# Substitutions in a nanobody against an anti-sigma factor antagonist

The target was the anti-sigma factor antagonist from a Leptospiraceae bacterium.

Target sequence: MKDEDLDFTTEERARHKVVKLKGKLILHNVEQFRKEFFELLDQDAKAVLFDLEDLKFVDSSGIGLLIQLQRKMAAAGRDIVLMNLNDHVRQLFQVSGLDRVFKITTEDDLPE

Starting nanobody, numbered sequentially along the chain: QVQLVETGGGLVQPGGSLRLSCAASGFTFGVILIGWARQVPGKGLEWVSYILVDILIMYQDSVKGRFTISRDNAKSTVYLQMNSLKPEDTAVYYCATLLQRRYSPEITVSWGQGTQVTVSS

Predicted complex (target, then binder):
């Protein structure tokens, strides 16, 4: 991904595709990320785990993108799970009710 | 500076309807949600219905099927159509936003002045 504020990497696991976000998911990079993510989704039908440990910031456009991805994945019978939210992002999710929209797990959870 | 101005409150009989309007202006950055909260007498504030990041519409369970939130982007106005009103819906209704400042993890809630809705025989 060619953006100064956001990078992401992927890791294939037996039951999940792990997508690790690093930096900021914000207005000027959400469209490029969306395109690259959908290309990634076309490779298989695995559930997706977003590792947000290194995601320092997300704005309303980034949140909107995550919601759109979750709805599209759910329509295809695939799960999106989030993990490793930092305290600031987790507080944002709690006060906005996003913790009731997304499945959020702790790091000790996932089988290979 | 965000400004929210509510209109449409009043006194109505049980089973009646009201439509609340919120004229919204002065947004700077990061509107996470906009919608309606209410202060029920003797209780704290609670969210009633809101539009989350311009995509999801959220309703409190007690108002689902009776209340409808909508938005007119051309007028920068958010509406709450309240049908089948019950005495327990009596409250001061506030238009509210949850904002996130650019480059800051801090979030801020902005409120309008509130409009009284009273459901009584």
């Amino acid at each position: 991904m060619k953006d100064e504020d956001l990078d992401f990497t992927t890791e294939e696991r037996a039951r999940h595709k792990v997508v690790k976000l690093k930096g900021k998911l914000i207005l000027h990079n959400v469209e490029q990320f969306r395109k690259e993510f959908f290309e990634l989704l076309d490779q298989d039908a695995k559930a997706v785990l977003f590792d947000l440990e290194d995601l320092k910031f997300v704005d309303s456009s980034g949140i909107g993108l995550l919601i759109q991805l979750q709805r599209k994945m759910a329509a295809a019978g695939r799960d999106i799970v989030l993990m490793n939210l930092n305290d600031h992002v987790r507080q944002l999710f709690q006060v906005s009710g996003l913790d009731r929209v997304f499945k959020i797990t702790t790091e000790d959870d996932l089988p290979e | 500076q965000v400004q929210l101005v509510e209109t449409g409150g009043g006194l109505v009989q049980p089973g009646g309807s009201l439509r609340l309007s919120c004229a919204a202006s002065g947004f700077t950055f990061g509107v996470i949600l906009i919608g309606w909260a209410r202060q029920v007498p003797g209780k704290g504030l609670e969210w009633v219905s809101y539009i989350l990041v311009d995509i999801l519409i959220m309703y409190q369970d007690s108002v689902k099927g009776r209340f409808t939130i909508s938005r007119d982007n051309a007028k920068s106005t958010v509406y709450l159509q309240m049908n089948s009103l019950k005495p327990e819906d009596t409250a001061v209704y506030y238009c509210a936003t949850l904002l996130q400042r650019r480059y800051s993890p801090e979030i801020t809630v902005s409120w309008g002045q509130g409009t009284q809705v009273t459901v009584s025989s």

All structures and outcomes were computed, with each verdict resting on a predicted interface rather than a measurement.

## 1. Tyr50Phe and Leu52Arg

The first mutant altered the binder's CDR2, where Tyr50 hydrogen-bonded to the backbone of target Ser96 and Leu52 lay against target Leu98. Predicted affinity was far lower, and the starting design remained the current lead. No reliable binding mode emerged. A charge in a nonpolar site, the missing hydroxyl, or both could have been responsible.

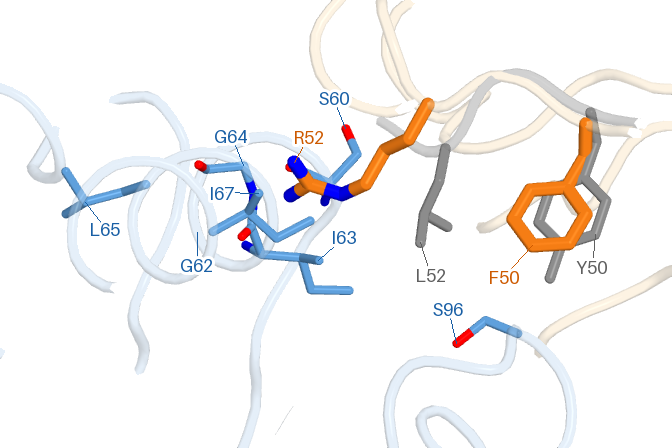
Leu52Arg and Tyr50Phe are overlaid on the earlier pose near target Ile63, Ile67 and Ser96, with old side chains gray, new ones orange and target residues blue. Throughout, dashed lines are the polar contacts of just the one model drawn; the text follows the consensus of the predictions, so the two can differ.

## 2. Val31Tyr and Ser104Met

Val31 in CDR1 only grazed target Ser60, as Ser104 in CDR3 did target Phe57. Replacing both sharply reduced predicted binding. The mutant could not be placed with confidence, perhaps because one of these peripheral sites lacked room for a larger side chain.

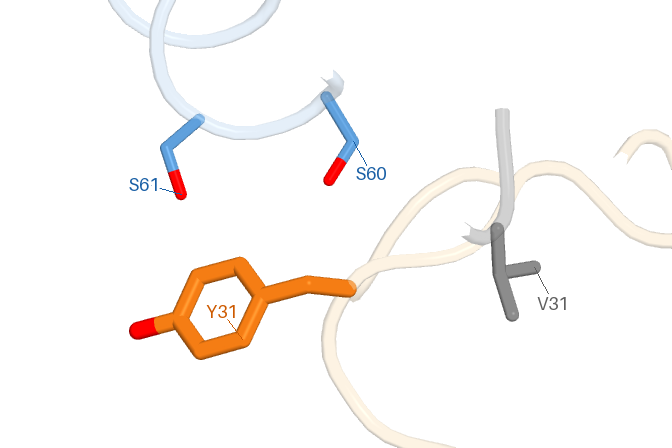
Val31Tyr is overlaid on the earlier pose beside target Ser60 and Ser61.

## 3. Val53Phe, Leu98His and Pro105Thr

Val53 in CDR2 sat against target Ser60, Ile63 and Gly64. In CDR3, binder Leu98 touched target Val95 and Ser96, and Pro105 met target His88. The mutant was inferior by the score, and its placement was uncertain. Crowding against the target helix, polarity at a nonpolar contact and a looser CDR3 were all plausible causes.

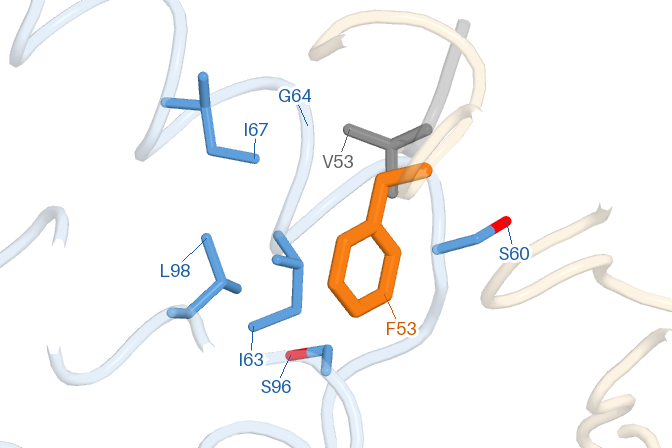
Val53Phe is shown with target Ser60, Ile63, Gly64 and Ile67.

## 4. Gln100Phe and Ile107His

In CDR3, Gln100 rested on target Phe57 and hydrogen-bonded to the backbone of Val58, while Ile107 contacted target Leu92 and Val95. Predicted binding improved, and this mutant became the current lead.

Phe100 lay against target Phe57 and Asp59 without the hydrogen bond, and His107 kept the contact with Leu92. Binder Pro105 reached target Phe57, while binder Ile32 lost its contact with target Ser60. This comparison alone could not assign the gain to either substitution.

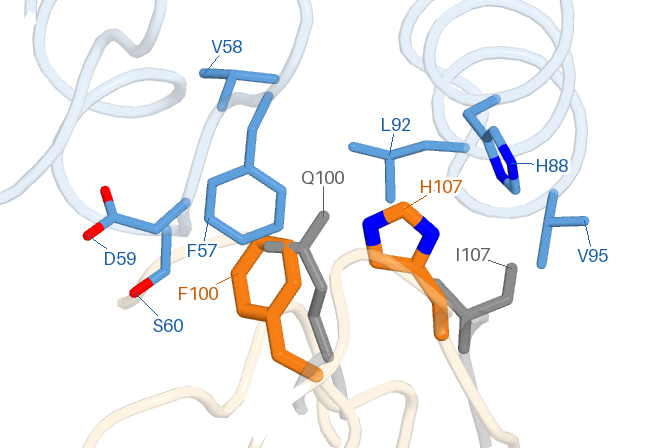
Gln100Phe and Ile107His are shown with target Phe57, Asp59, Leu92 and Val95.

## 5. Phe100Gln

Binder Phe100, which touched target Phe57 and Asp59, reverted to glutamine. Predicted affinity was higher, making this the current lead.

Gln100 touched Phe57 and regained its hydrogen bond to the target Val58 backbone, which probably outweighed the ring's packing. Binder Ile32 returned to target Ser60, and binder Pro105 left Phe57. Since only Ile107His now differed from the start, histidine accounted for the net gain, although its contacts did not explain why.

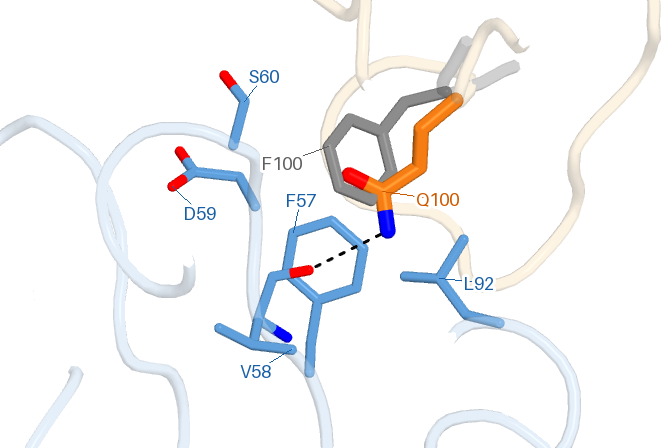
Phe100Gln is shown with target Phe57, Val58 and Asp59.

## 6. Leu56Phe and Leu98Ile

Leu56 in CDR2 contacted target Ile67 and Val101, and binder Leu98 contacted target Val95 and Ser96. Together, the substitutions were expected to hurt badly.

Phe56 touched target Ile67, Gln68 and Arg71 but no longer Val101, whereas Ile98 kept leucine's partners. Elsewhere in the binder, Leu52 and Val53 gained contacts, while Tyr50, Ile55 and Met58 lost packing against target Ser96, Gly64 and Val101, respectively. The ring may have displaced CDR2, but a cost from Ile98 could not be excluded.

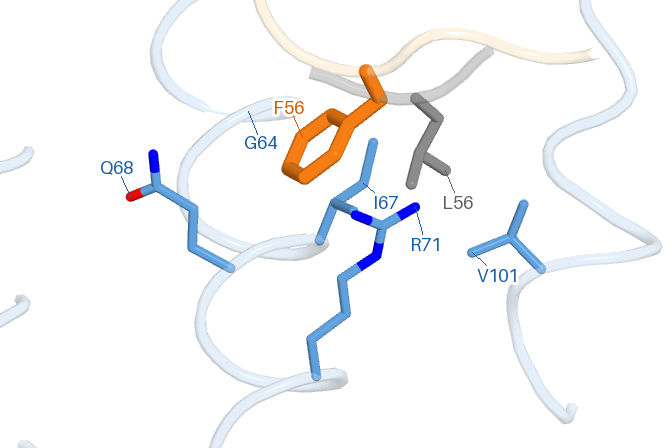
Leu56Phe is shown with target Ile67, Gln68, Arg71 and Val101.

## 7. Ile32Thr

Ile32 in CDR1 leaned on target Ser60. This substitution alone left predicted affinity far lower, with no dependable model of the complex. Threonine retains the branching of isoleucine but is smaller and more polar, suggesting that the site needed nonpolar bulk.

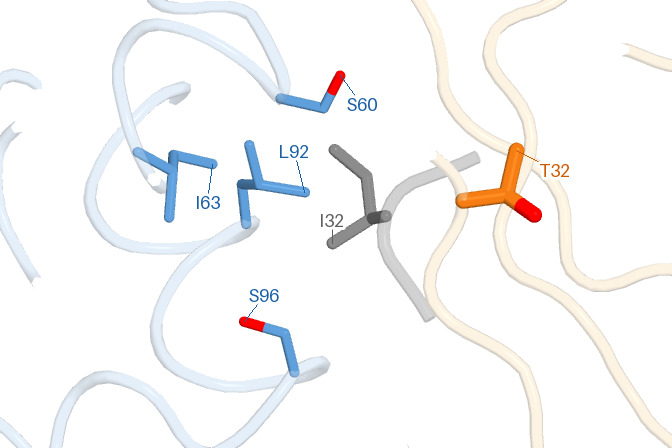
Ile32Thr is overlaid on the earlier pose near target Ser60, Ile63 and Leu92.

## 8. Ile32Val, Val53Leu and Leu98Tyr

Binder Ile32 touched target Ser60, Val53 touched target Ser60 and Ile63, and binder Leu98 touched target Val95 and Ser96. By the score, the mutant was far inferior. Its orientation on the target was unresolved. All three side chains stayed largely hydrophobic, so size or shape probably mattered, though no single substitution could be blamed.

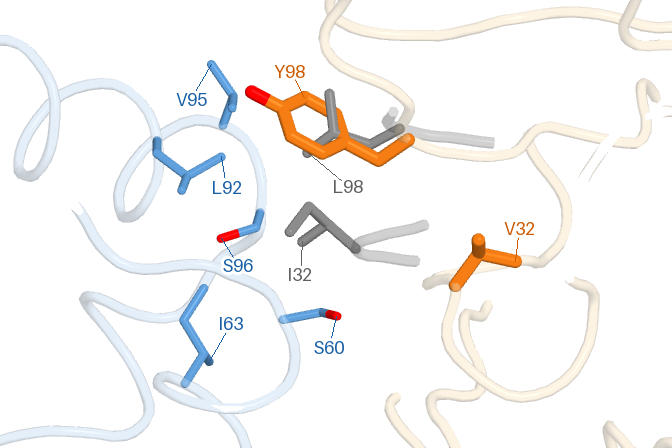
Leu98Tyr and Ile32Val are overlaid on the earlier pose near target Ser60, Leu92, Val95 and Ser96.

## 9. Leu52Pro and Leu98Pro

Prolines replaced binder Leu52, which met target Leu98, and binder Leu98, which met target Val95 and Ser96. Predicted binding was greatly reduced, and no convincing complex formed in the model. Proline restricts the backbone and lacks an amide hydrogen, so either substitution may have distorted its loop as well as removing packing surface.

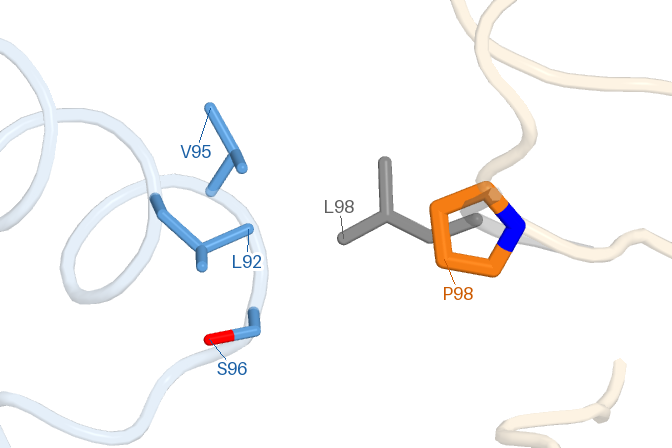
Leu98Pro is overlaid on the earlier pose beside target Leu92, Val95 and Ser96.

## 10. Ile55Thr, Leu56Val and Met58Ile

Along CDR2, Ile55 contacted target Gly64 and Gln68, Leu56 contacted target Ile67 and Val101, and Met58 also reached Val101. The combination gave much lower predicted affinity.

Thr55 merely brushed target Ile67 and Arg71, Val56 retained only Ile67, and Ile58 made marginal contact with target Arg100. The shorter side chains apparently could not span the gap to the target helices.

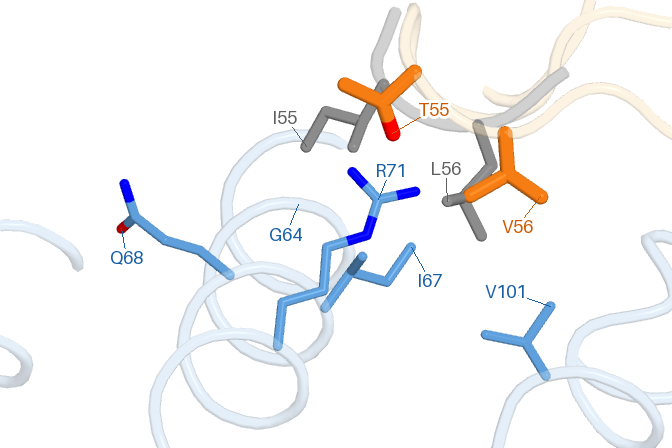
Leu56Val and Ile55Thr are shown with target Gly64, Ile67, Gln68 and Val101.

## 11. Val53Ala

Binder Val53 fitted against target Ser60 and Ile63. Trimming it to alanine was expected to hurt severely. The model found no trustworthy placement, plausibly because valine's methyl groups had filled a shallow hollow beside target Gly64.

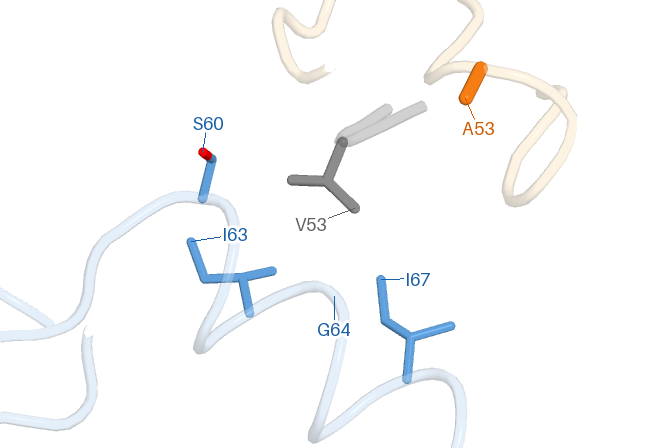
Val53Ala is overlaid on the earlier pose near target Ser60, Ile63 and Gly64.

## 12. Leu52Ser

Binder Leu52, the partner of target Leu98, was changed on its own. Predicted binding was strongly reduced, and the binding mode became uncertain. Small, polar serine probably left a hydrophobic patch uncovered, consistent with the earlier mutants carrying arginine or proline here.

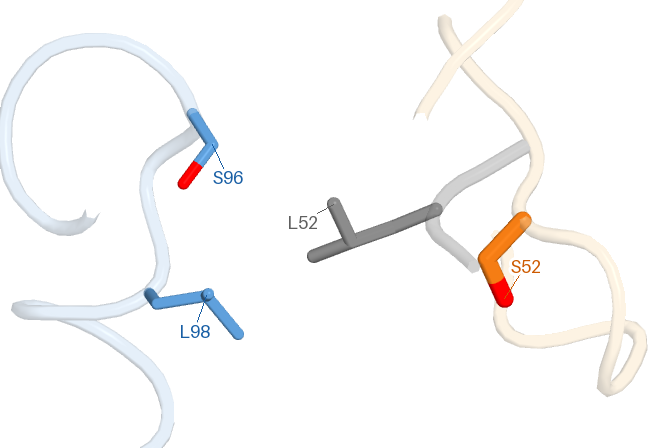
Leu52Ser is overlaid on the earlier pose beside target Ser96 and Leu98.

## 13. Gly30Asp, Met58Phe and Ser104Thr

Gly30 in CDR1 had no consistent target contact, binder Met58 touched target Val101, and binder Ser104 skimmed target Phe57. The mutant was superior by the score and became the current lead.

Asp30 lay against target Asp59 and Ser60 and hydrogen-bonded to both the backbone and side chain of Ser60. Phe58 made no lasting contact, and Thr104 still only skimmed Phe57. Binder Tyr50 and His107 lost packing against target Ser96 and Val95, respectively. The new hydrogen bonds may have outweighed repulsion from Asp59, but no substitution in this set was tested alone.

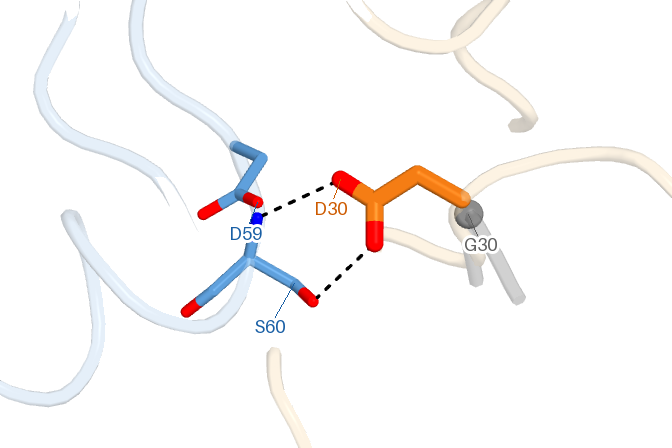
Gly30Asp is shown with target Asp59 and Ser60.

## 14. Leu99Phe and His107Phe

In CDR3, Leu99 had no regular partner on the target, while His107 lay against target Gln91 and Leu92. Predicted binding was essentially unchanged, and the current lead was kept.

Phe99 likewise made no stable contact. Phe107 kept histidine's partners and added target Val95, so extra nonpolar contact there brought no evident benefit in this pairing.

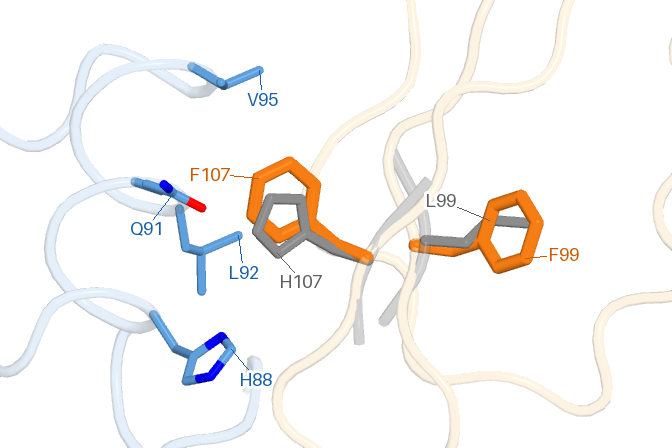
His107Phe and Leu99Phe are shown with target His88, Gln91, Leu92 and Val95.

## 15. Leu52Phe

An aromatic ring replaced binder Leu52 at its contact with target Leu98. Predicted affinity was much lower, and the mutant could not be positioned reliably. Hydrophobicity alone seemed insufficient: with serine also disfavored, the site probably required leucine's size and shape.

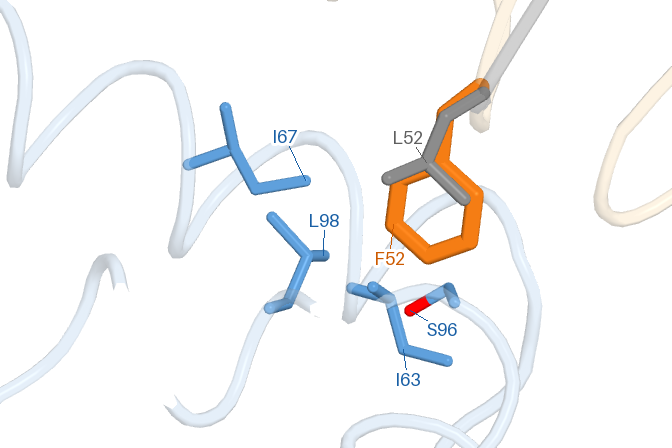
Leu52Phe is shown with target Ile63, Ile67, Ser96 and Leu98.

## 16. Ile55Val and His107Phe

Binder Ile55 sat over target Gly64, and binder His107 touched target Gln91 and Leu92. The pair proved far inferior by the score and was not retained.

Val55 contacted target Ile67 instead of Gly64, while Phe107 again met target Gln91, Leu92 and Val95. Because His107Phe had been tolerated alongside Leu99Phe, shortening residue 55 was the likelier cause, though it was not isolated.

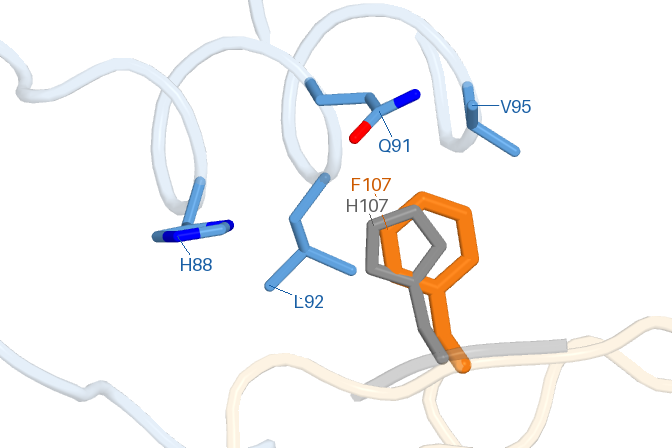
His107Phe is shown with target His88, Gln91, Leu92 and Val95.

## Final design

The best design was mutant 13, carrying Gly30Asp, Met58Phe, Ser104Thr and Ile107His. Its predicted affinity was far higher than that of the starting nanobody, and its interface was modelled with moderate confidence.

Final sequence: QVQLVETGGGLVQPGGSLRLSCAASGFTFDVILIGWARQVPGKGLEWVSYILVDILIFYQDSVKGRFTISRDNAKSTVYLQMNSLKPEDTAVYYCATLLQRRYTPEHTVSWGQGTQVTVSS

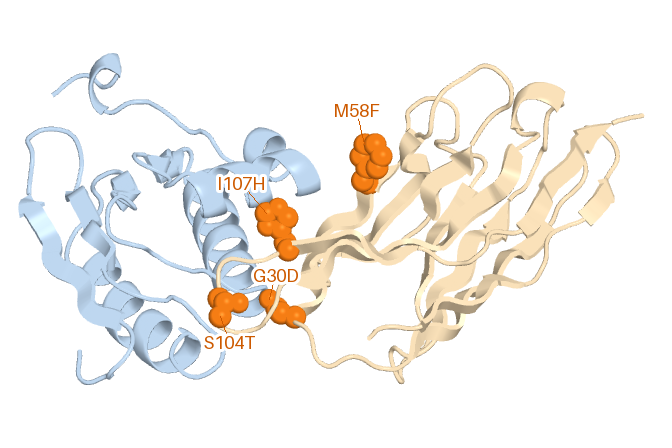
The final complex is shown with the target pale blue, the binder pale orange and side chains that differ from the start as orange spheres.

## What the predictions favored

The predictions favored closely fitted aliphatic side chains against the target helices. Single substitutions gave the clearest support for binder Ile32 at target Ser60 and Leu92, Leu52 at target Leu98, and Val53 at target Ser60 and Ile63. Combined substitutions also suggested keeping binder Ile55 at target Gly64, Leu56 at target Ile67 and Val101, and binder Leu98 at target Val95 and Ser96.

Around this core, polar binder residues were favored. Gln100, bonded to the target Val58 backbone, was preferred to phenylalanine, and His107 was preferred to isoleucine. Hydrogen bonds from Asp30 to target Ser60 and from Tyr50 to the target Ser96 backbone appeared useful, although neither was tested separately.

The changes to avoid were smaller or more polar residues in the aliphatic core, an aromatic ring at binder position 52 and, less certainly, rings or prolines elsewhere in that core.